Nanobody mutations at the interface with a DUF1488 family protein

A tryptophan in the N-terminal loop is the most distinctive residue of this site on the DUF1488 family protein from Sphingomonas psychrotolerans. Nearby lie acidic helical surfaces and an acidic C-terminus. The binder is a nanobody, numbered sequentially rather than by an antibody scheme. Every structure and binding outcome here is computed, not measured.

Target sequence: MIPHWRPGMPNRLEIDQASVTDNDLTRQVEFTAELDGDEREFAVKYAVLKELSGDEPDEDALELFERFSDEIADICAEAALQRPSASVVIVDENDLE

Starting binder sequence: QVQLVESGGGLVQAGGSLRLSCAASGRTSRILVMGWFRQAPGKERDIVAAIRLYSGRTYYADSVKGRFTISRDNAKNTVYLQMNSLKPEDTAVYYCNAGRLFSGGRISHSSWGQGTQVTVSS

Computed backbone of the complex, before any changes:
């Protein structure tokens, strides 16, 4: 892992909006996204949405996901870079710290 | 830990310009957001500008939009605040702040610099 910020163009996570799905059985929002041309699969646990919003994400998980999309993209980009071998990058509340 | 060192403050006439720098060192690998806050005497410390280091996406307080520009040099772990068209109301101590999440005008899990004084005379 690179200990410093990468030079040049930003490493923005580009979320495929059509892929975004609320999975209330596993209590997570699932999606695919591109980071530096590589397509990766992600799951963001409801606990992350709760920490960002202060509210339980029961019937509005997709709304909270969209509302905090900048924060989520930052954390997911970091997590994907830390876990290059993961088939699904699972992001939980520990990734916020 | 993370250490933040501000520079570039000083005394300037109204309408003038200054460029602040904030160099981050130490355990910088977990920094996702950097920003500038300011505090005038008797007032609270308020957000001025922030930048998300991965995306480059920026935020500005309404009072500085169009006059101030935040930017980053990721290779140097440094952010800058270009301050143009300065007003006496911009007089404050400016603090660099760096951390994890930017929401509600605040950066969480963050470290602060010691501050640099900016004084704008009329």
């Amino acid at each position: 892992m690179i200990p410093h910020w990468r030079p040049g163009m930003p490493n923005r996570l580009e979320i495929d909006q059509a892929s975004v799905t609320d999975n209330d059985l596993t209590r997570q929002v699932e999606f695919t996204a591109e980071l530096d041309g590589d397509e990766r699969e992600f799951a963001v646990k409801y606990a992350v949405l709760k920490e960002l919003s202060g509210d339980e994400p029961d019937e509005d998980a997709l709304e909270l996901f969209e509302r905090f999309s900048d924060e989520i993209a930052d954390i997911c980009a970091e997590a994907a870079l830390q876990r290059p071998s993961a088939s699904v990058v699972i992001v939980d509340e520990n990734d916020l710290e | 830990q993370v250490q933040l060192v501000e520079s570039g403050g000083g005394l300037v006439q109204a309408g003038g310009s200054l460029r602040l720098s904030c160099a981050a060192s130490g355990r910088t690998s977990r920094i996702l957001v950097m920003g500038w806050f300011r505090q005038a005497p008797g007032k609270e410390r308020d957000i001025v500008a922030a930048i998300r280091l991965y995306s480059g996406r920026t935020y500005y307080a309404d009072s500085v939009k169009g006059r101030f520009t935040i930017s980053r040099d990721n290779a140097k772990n440094t952010v800058y605040l270009q301050m143009n068209s300065l007003k006496p109301e911009d007089t404050a101590v400016y603090y660099c702040n760096a951390g994890r999440l930017f929401s509600g005008g605040r950066i969480s899990h963050s470290s602060w610099g010691q501050g640099t004084q900016v004084t704008v005379s009329s």

In the starting model, the binder's Ile31, Met34, Leu53, Asn74 and Asn77 gather around target Trp5, while its Arg30, Arg52, Arg57 and Arg100 pair with acidic side chains. Each candidate is built from the template, the best design so far, and compared with it.

The first candidate, L53F, replaces a CDR2 leucine that rests against target Trp5. It is predicted to reduce affinity. The phenylalanine leaves Trp5 and only brushes target Pro10 and Asp74, suggesting that the rigid ring cannot fit where leucine does.

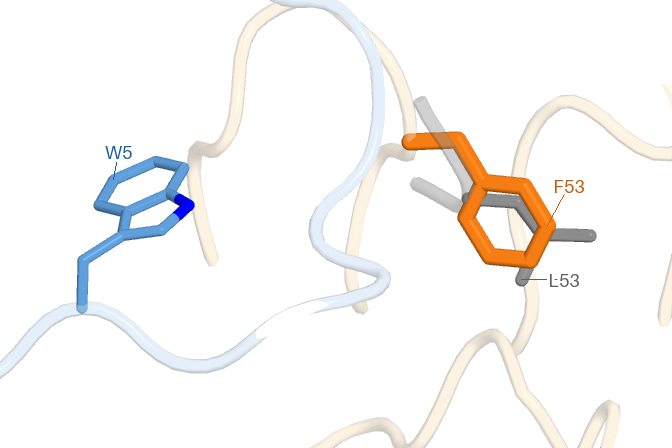
L53F beside target Trp5, with the old side chain in gray, the new one in orange and the target in blue. In every panel, a dashed line is a polar contact in that particular model; the description keeps to bonds found in a majority of the models.

S29D+L32K+R100N alters a CDR1 serine that grazes the target, a CDR1 leucine lying on target Asp74, Ile75 and Glu78, and a CDR3 arginine that pairs with Glu78 and hydrogen-bonds to the backbone of target Asp95, Leu96 and Glu97. The computed effect is strongly unfavorable. No reliable pose emerges. Losing the arginine and adding an aspartate near an acidic surface may both contribute.

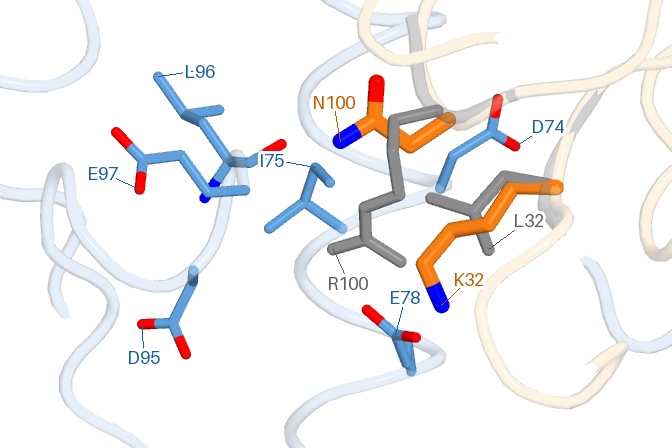
R100N and L32K, overlaid on the template's pose, with target Asp74, Ile75, Glu78 and Asp95 to Glu97.

L32R+S55W+R57H changes the same leucine and, in CDR2, a serine touching target Arg12 and an arginine paired with target Asp70. Were the binder to take these on, the predicted result would be a large loss of binding. Its placement becomes uncertain, perhaps because tryptophan crowds the loop or because histidine, mostly neutral, cannot sustain the salt bridge.

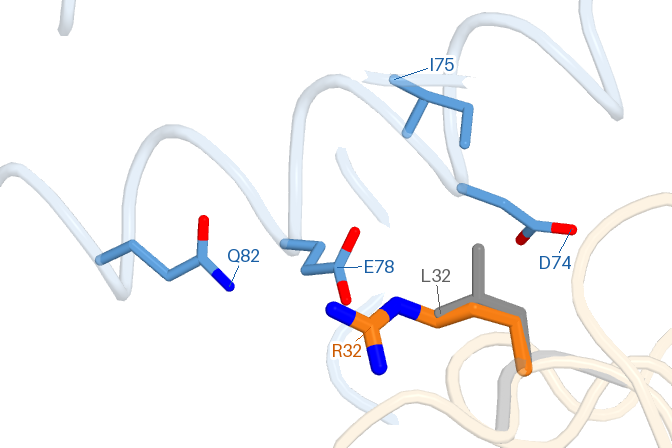
L32R, overlaid on the template's pose, with target Asp74, Ile75, Glu78 and Gln82.

I31W+L32R+R57K again changes the binder's Leu32 and Arg57, along with the CDR1 isoleucine against target Trp5. The modelled binder holds on far more loosely than the template, with no dependable pose. Lysine preserves the charge at position 57, so added bulk in CDR1 is a plausible but unproven cause.

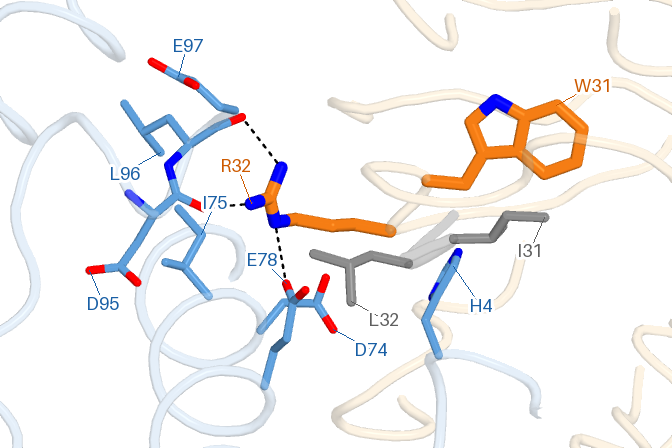
L32R and I31W with target His4, Asp74, Ile75, Glu78 and Asp95 to Glu97.

M34Y replaces another CDR1 contact with target Trp5. Predicted affinity slips. The tyrosine makes no lasting target contact, and the binder's Leu53 and Asn74 also lose Trp5. A flexible methionine probably accommodates the indole better than a stiff ring does.

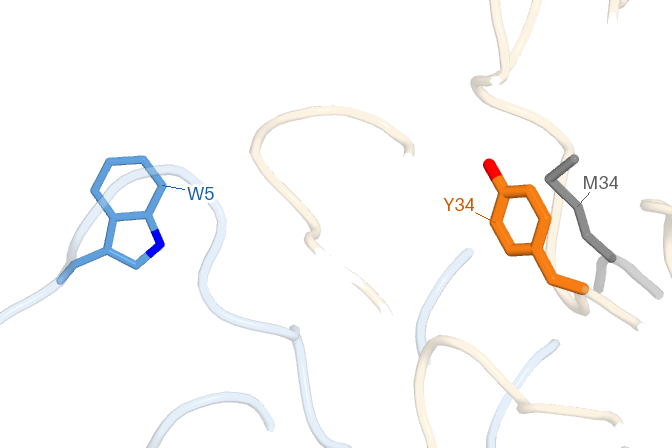
M34Y with target Trp5.

L32K+S55H+R100H changes the binder's contacts with the target's Asp74 to Glu78 stretch, Arg12 and C-terminus, respectively. It is predicted to reduce affinity sharply, and the binder finds no clear position. Histidine lacks arginine's reach and dependable charge, though the other mutations may share responsibility.

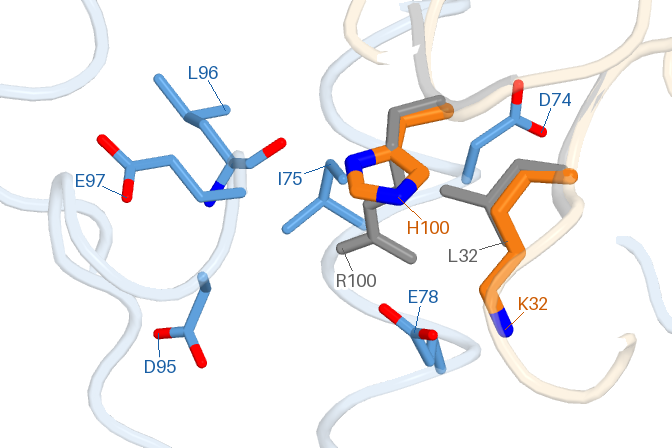
R100H and L32K, overlaid on the template's pose, with target Asp74, Ile75, Glu78 and Asp95 to Glu97.

Y54W enlarges a CDR2 tyrosine that lies against target Ala77, Glu78 and Leu81 and shares a backbone hydrogen bond with Asn11. Its computed effect is strongly unfavorable. The tryptophan touches target His4, Asn11, Asp74, Ala77 and Leu81, and the backbone bond shifts to Arg12. These contacts do not explain the loss, although the larger ring may strain the fit.

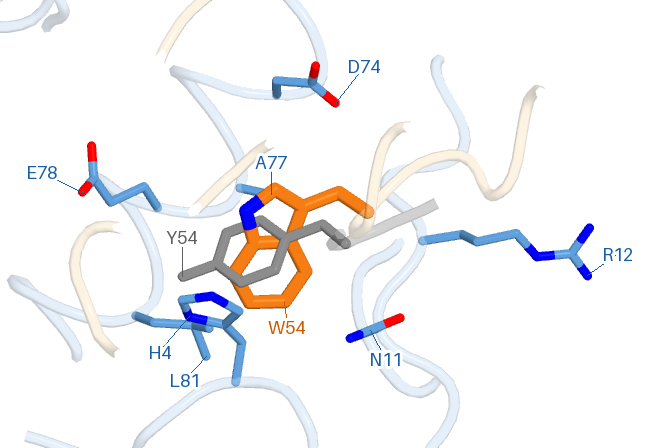
Y54W with target His4, Asn11, Arg12, Asp74, Ala77, Glu78 and Leu81.

Y54M puts methionine in place of the same tyrosine. The predicted result is improved binding, and this candidate becomes the template. Methionine lies against target His4, Ala77 and Glu78. The binder's Ser29 now meets target Ile2, its Ile31 forms a backbone hydrogen bond with His4, and its Ser103 bonds to Glu71, although its Arg52 loses a salt bridge to Glu71. A slimmer side chain may let the target's N-terminal loop settle closer.

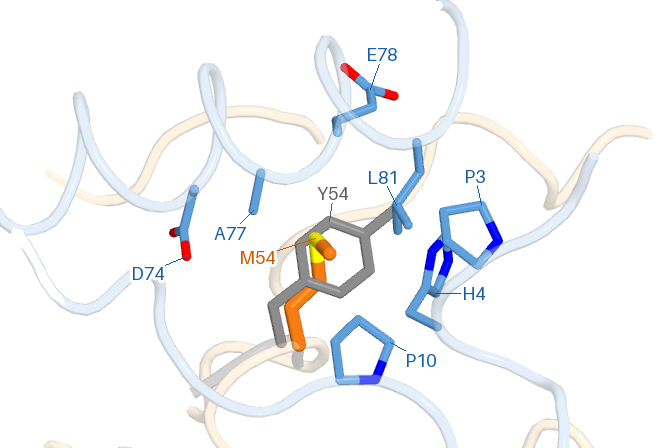
Y54M with target Pro3, His4, Pro10, Asp74, Ala77, Glu78 and Leu81.

R100H+L101G+F102L rewrites part of CDR3: the arginine at the target's C-terminus, a leucine against target Ile75 and Leu96, and a phenylalanine skimming Glu71. The modelled grip is far looser than the template's, and the pose is unresolved. Removing a charged anchor and its hydrophobic neighbor together probably leaves the loop poorly supported.

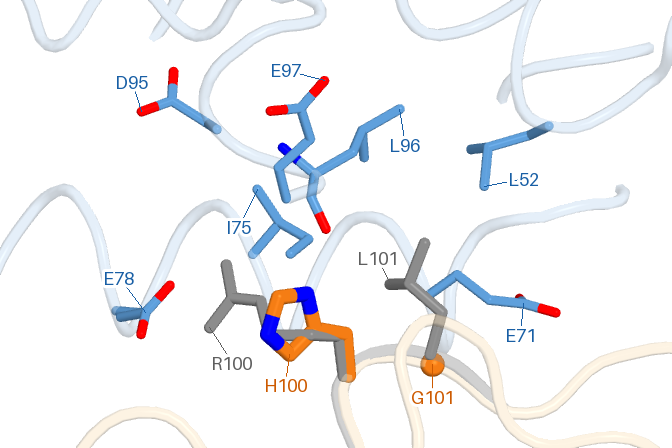
R100H and L101G, overlaid on the template's pose, with target Leu52, Glu71, Ile75, Glu78 and Asp95 to Glu97.

L32Y+L53M+S55T replaces the leucine on target Asp74 and Glu78, the leucine on His4 and Trp5, and the serine on Arg12. Predicted affinity falls steeply. With no trustworthy pose the cause is unclear, though a ring at binder position 32 may crowd the helix.

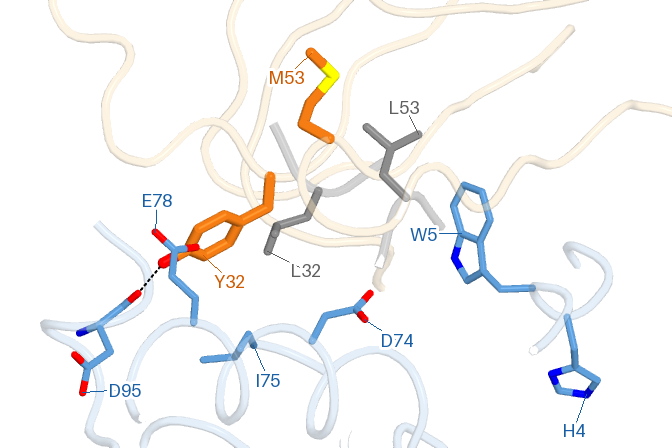
L32Y and L53M with target His4, Trp5, Asp74, Ile75, Glu78 and Asp95.

S29D+R52Y+M54Y alters the serine on target Ile2 and the CDR2 arginine paired with Asp74, and restores tyrosine in place of the methionine on His4, Ala77 and Glu78. It is predicted to reduce affinity greatly, leaving no settled pose. Besides undoing Y54M, it makes the binder more negative, which probably suits this acidic surface poorly.

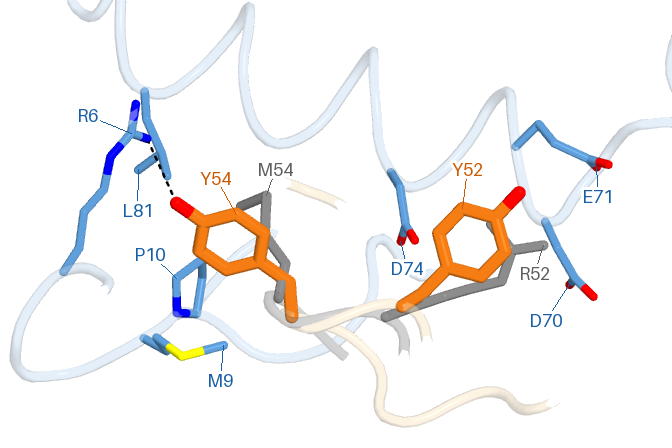
M54Y and R52Y with target Arg6, Met9, Pro10, Asp70, Glu71, Asp74 and Leu81.

V33A+M54I+H109R changes a CDR1 valine that grazes target Asp74, the same methionine, and a CDR3 histidine against target Glu97. The computed effect is favorable, and all three mutations enter the template. The alanine has no steady target contact, the isoleucine nestles against target Met9, Pro10, Arg12 and Asp74, and the arginine forms a salt bridge with Glu97. The recent contacts of binder Ser29 and Ile31 disappear. Better packing and charge pairing may both help, but their shares cannot be separated.

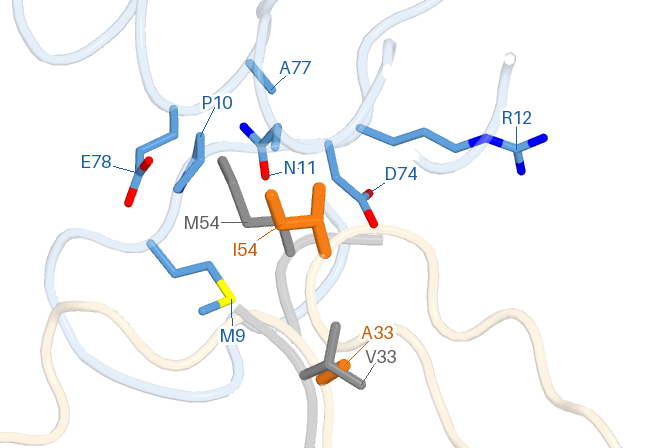
M54I and V33A with target Met9 to Arg12, Asp74, Ala77 and Glu78.

F102Y+S103V+G104E changes the CDR3 phenylalanine skimming target Glu71, the serine hydrogen-bonded to Glu71, and a glycine with no stable contact. The predicted result is an improvement in binding, and this becomes the template. The tyrosine still only grazes Glu71, but the valine and glutamate both reach target Phe68, and the glutamate pairs with Arg67. Binder Tyr59 also gains a hydrogen bond to target Asp70. The set probably helps by extending the interface onto a hydrophobic and basic patch.

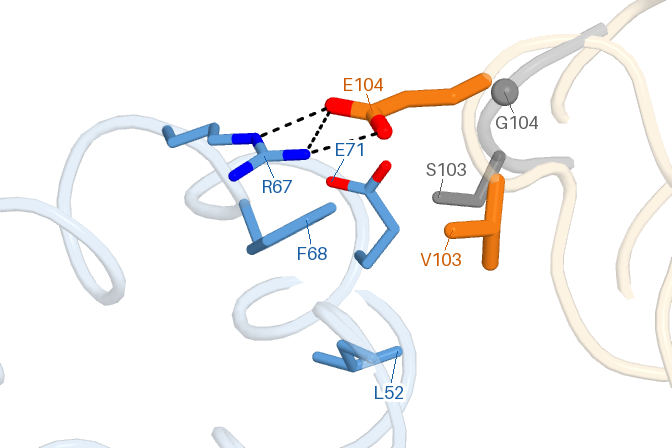
S103V and G104E with target Leu52, Arg67, Phe68 and Glu71.

R100Y replaces only the arginine that pairs with target Glu78 and bonds to the backbone of Asp95 and Glu97. The modelled binder holds on far more loosely and has no reliable pose. Tyrosine offers neither the charge nor the multiple hydrogen-bond donors of arginine, and this isolated change suggests that losing Arg100 also hurt the earlier combinations.

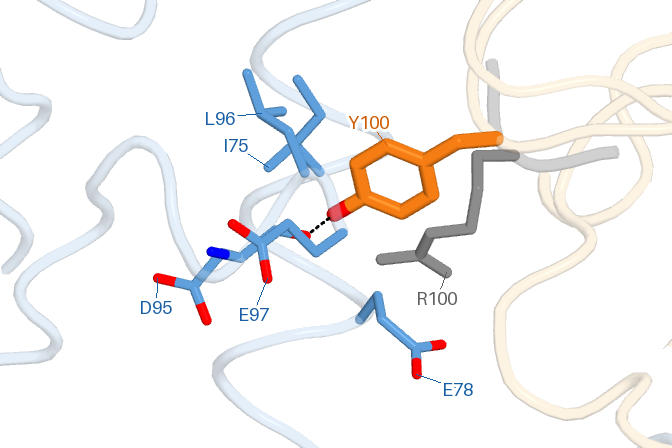
R100Y with target Ile75, Glu78 and Asp95 to Glu97.

I54V+L101R+E104H shortens the isoleucine against target Met9 and Pro10, and replaces a leucine now only brushing Leu52, Glu71, Asp74 and Leu96 and the glutamate paired with Arg67. Predicted affinity drops sharply, and the placement is uncertain. Reduced packing, a charge near nonpolar residues and the loss of the acidic partner for Arg67 are all possible causes.

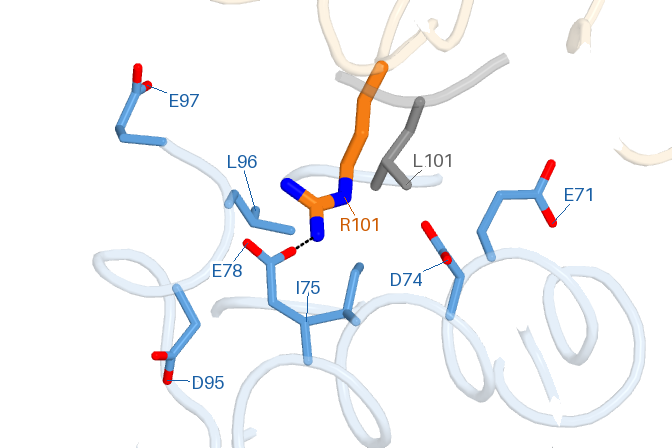
L101R with target Glu71, Asp74, Ile75, Glu78 and Asp95 to Glu97.

R109L replaces the CDR3 arginine that now pairs with target Glu51 and Glu97. It is predicted to reduce affinity. Leucine still touches Glu97 but cannot form salt bridges, and the binder also loses contacts from its Leu32 to target Asp74 and its Thr78 to Trp5. Positive charge appears to be what this position contributes.

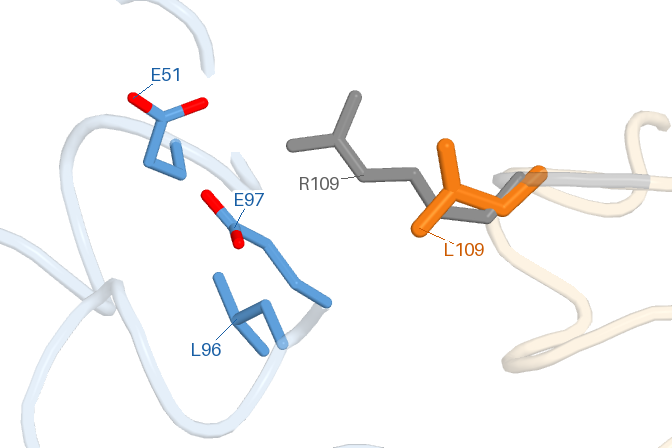
R109L with target Glu51, Leu96 and Glu97.

L53Y+R57G+R100I replaces the leucine on target Trp5 and Met9 and the arginines paired with Asp70 and Glu78. The computed effect is strongly unfavorable, with no clear pose. This agrees with the single mutations that put a ring at position 53 or removed Arg100, while the contribution of R57G remains unknown.

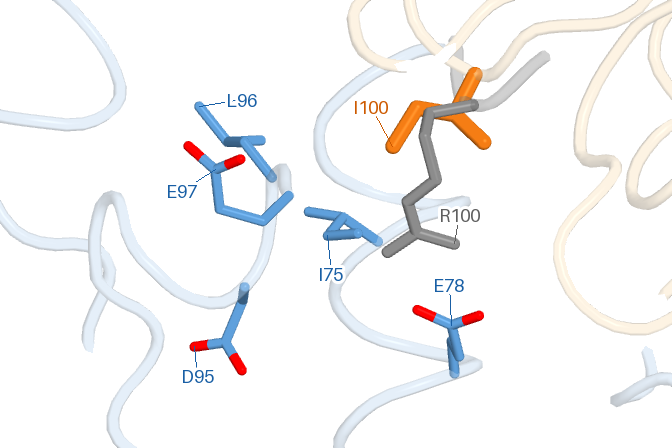
R100I, overlaid on the template's pose, with target Ile75, Glu78 and Asp95 to Glu97.

The best design overall carries V33A+Y54I+F102Y+S103V+G104E+H109R. It is predicted to bind far better than the starting nanobody, and its interface is modelled with confidence.

Final binder sequence: QVQLVESGGGLVQAGGSLRLSCAASGRTSRILAMGWFRQAPGKERDIVAAIRLISGRTYYADSVKGRFTISRDNAKNTVYLQMNSLKPEDTAVYYCNAGRLYVEGRISRSSWGQGTQVTVSS

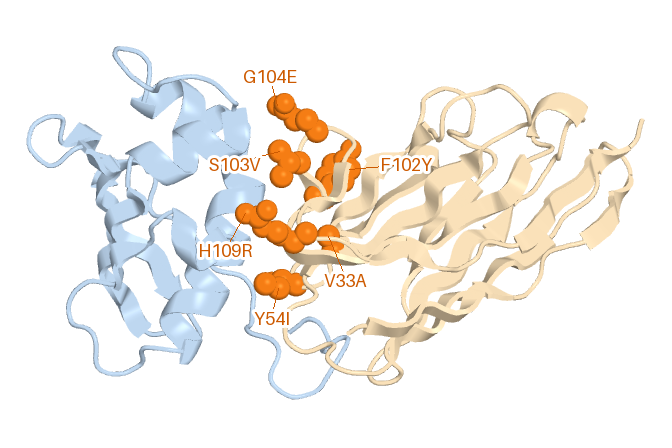
The final complex, with the target in pale blue, the binder in pale orange and side chains that differ from the start as orange spheres.

The predictions favor a binder that surrounds target Trp5 with aliphatic side chains, Ile31, Met34 and Leu53, backed by framework residues. Aromatic rings at 34 or 53 are best avoided. At binder position 54, methionine is favored over tyrosine and especially tryptophan, and isoleucine serves in the best design. Leucine is the cautious choice at 32, although its replacements appear only in combinations.

The acidic surface favors arginines. The clearest evidence is for binder Arg100, at target Glu78 and the C-terminal backbone, and Arg109, at Glu51 and Glu97, where neutral replacements weaken predicted binding. The binder's Arg30, Arg52 and Arg57 also pair with Glu78, Glu71 and Asp74, and Asp70, respectively, but are not tested singly. The local exception is the patch at target Arg67 and Phe68, where the predictions favor, as a set, a small hydrophobic side chain at binder position 103 and an acidic one at 104.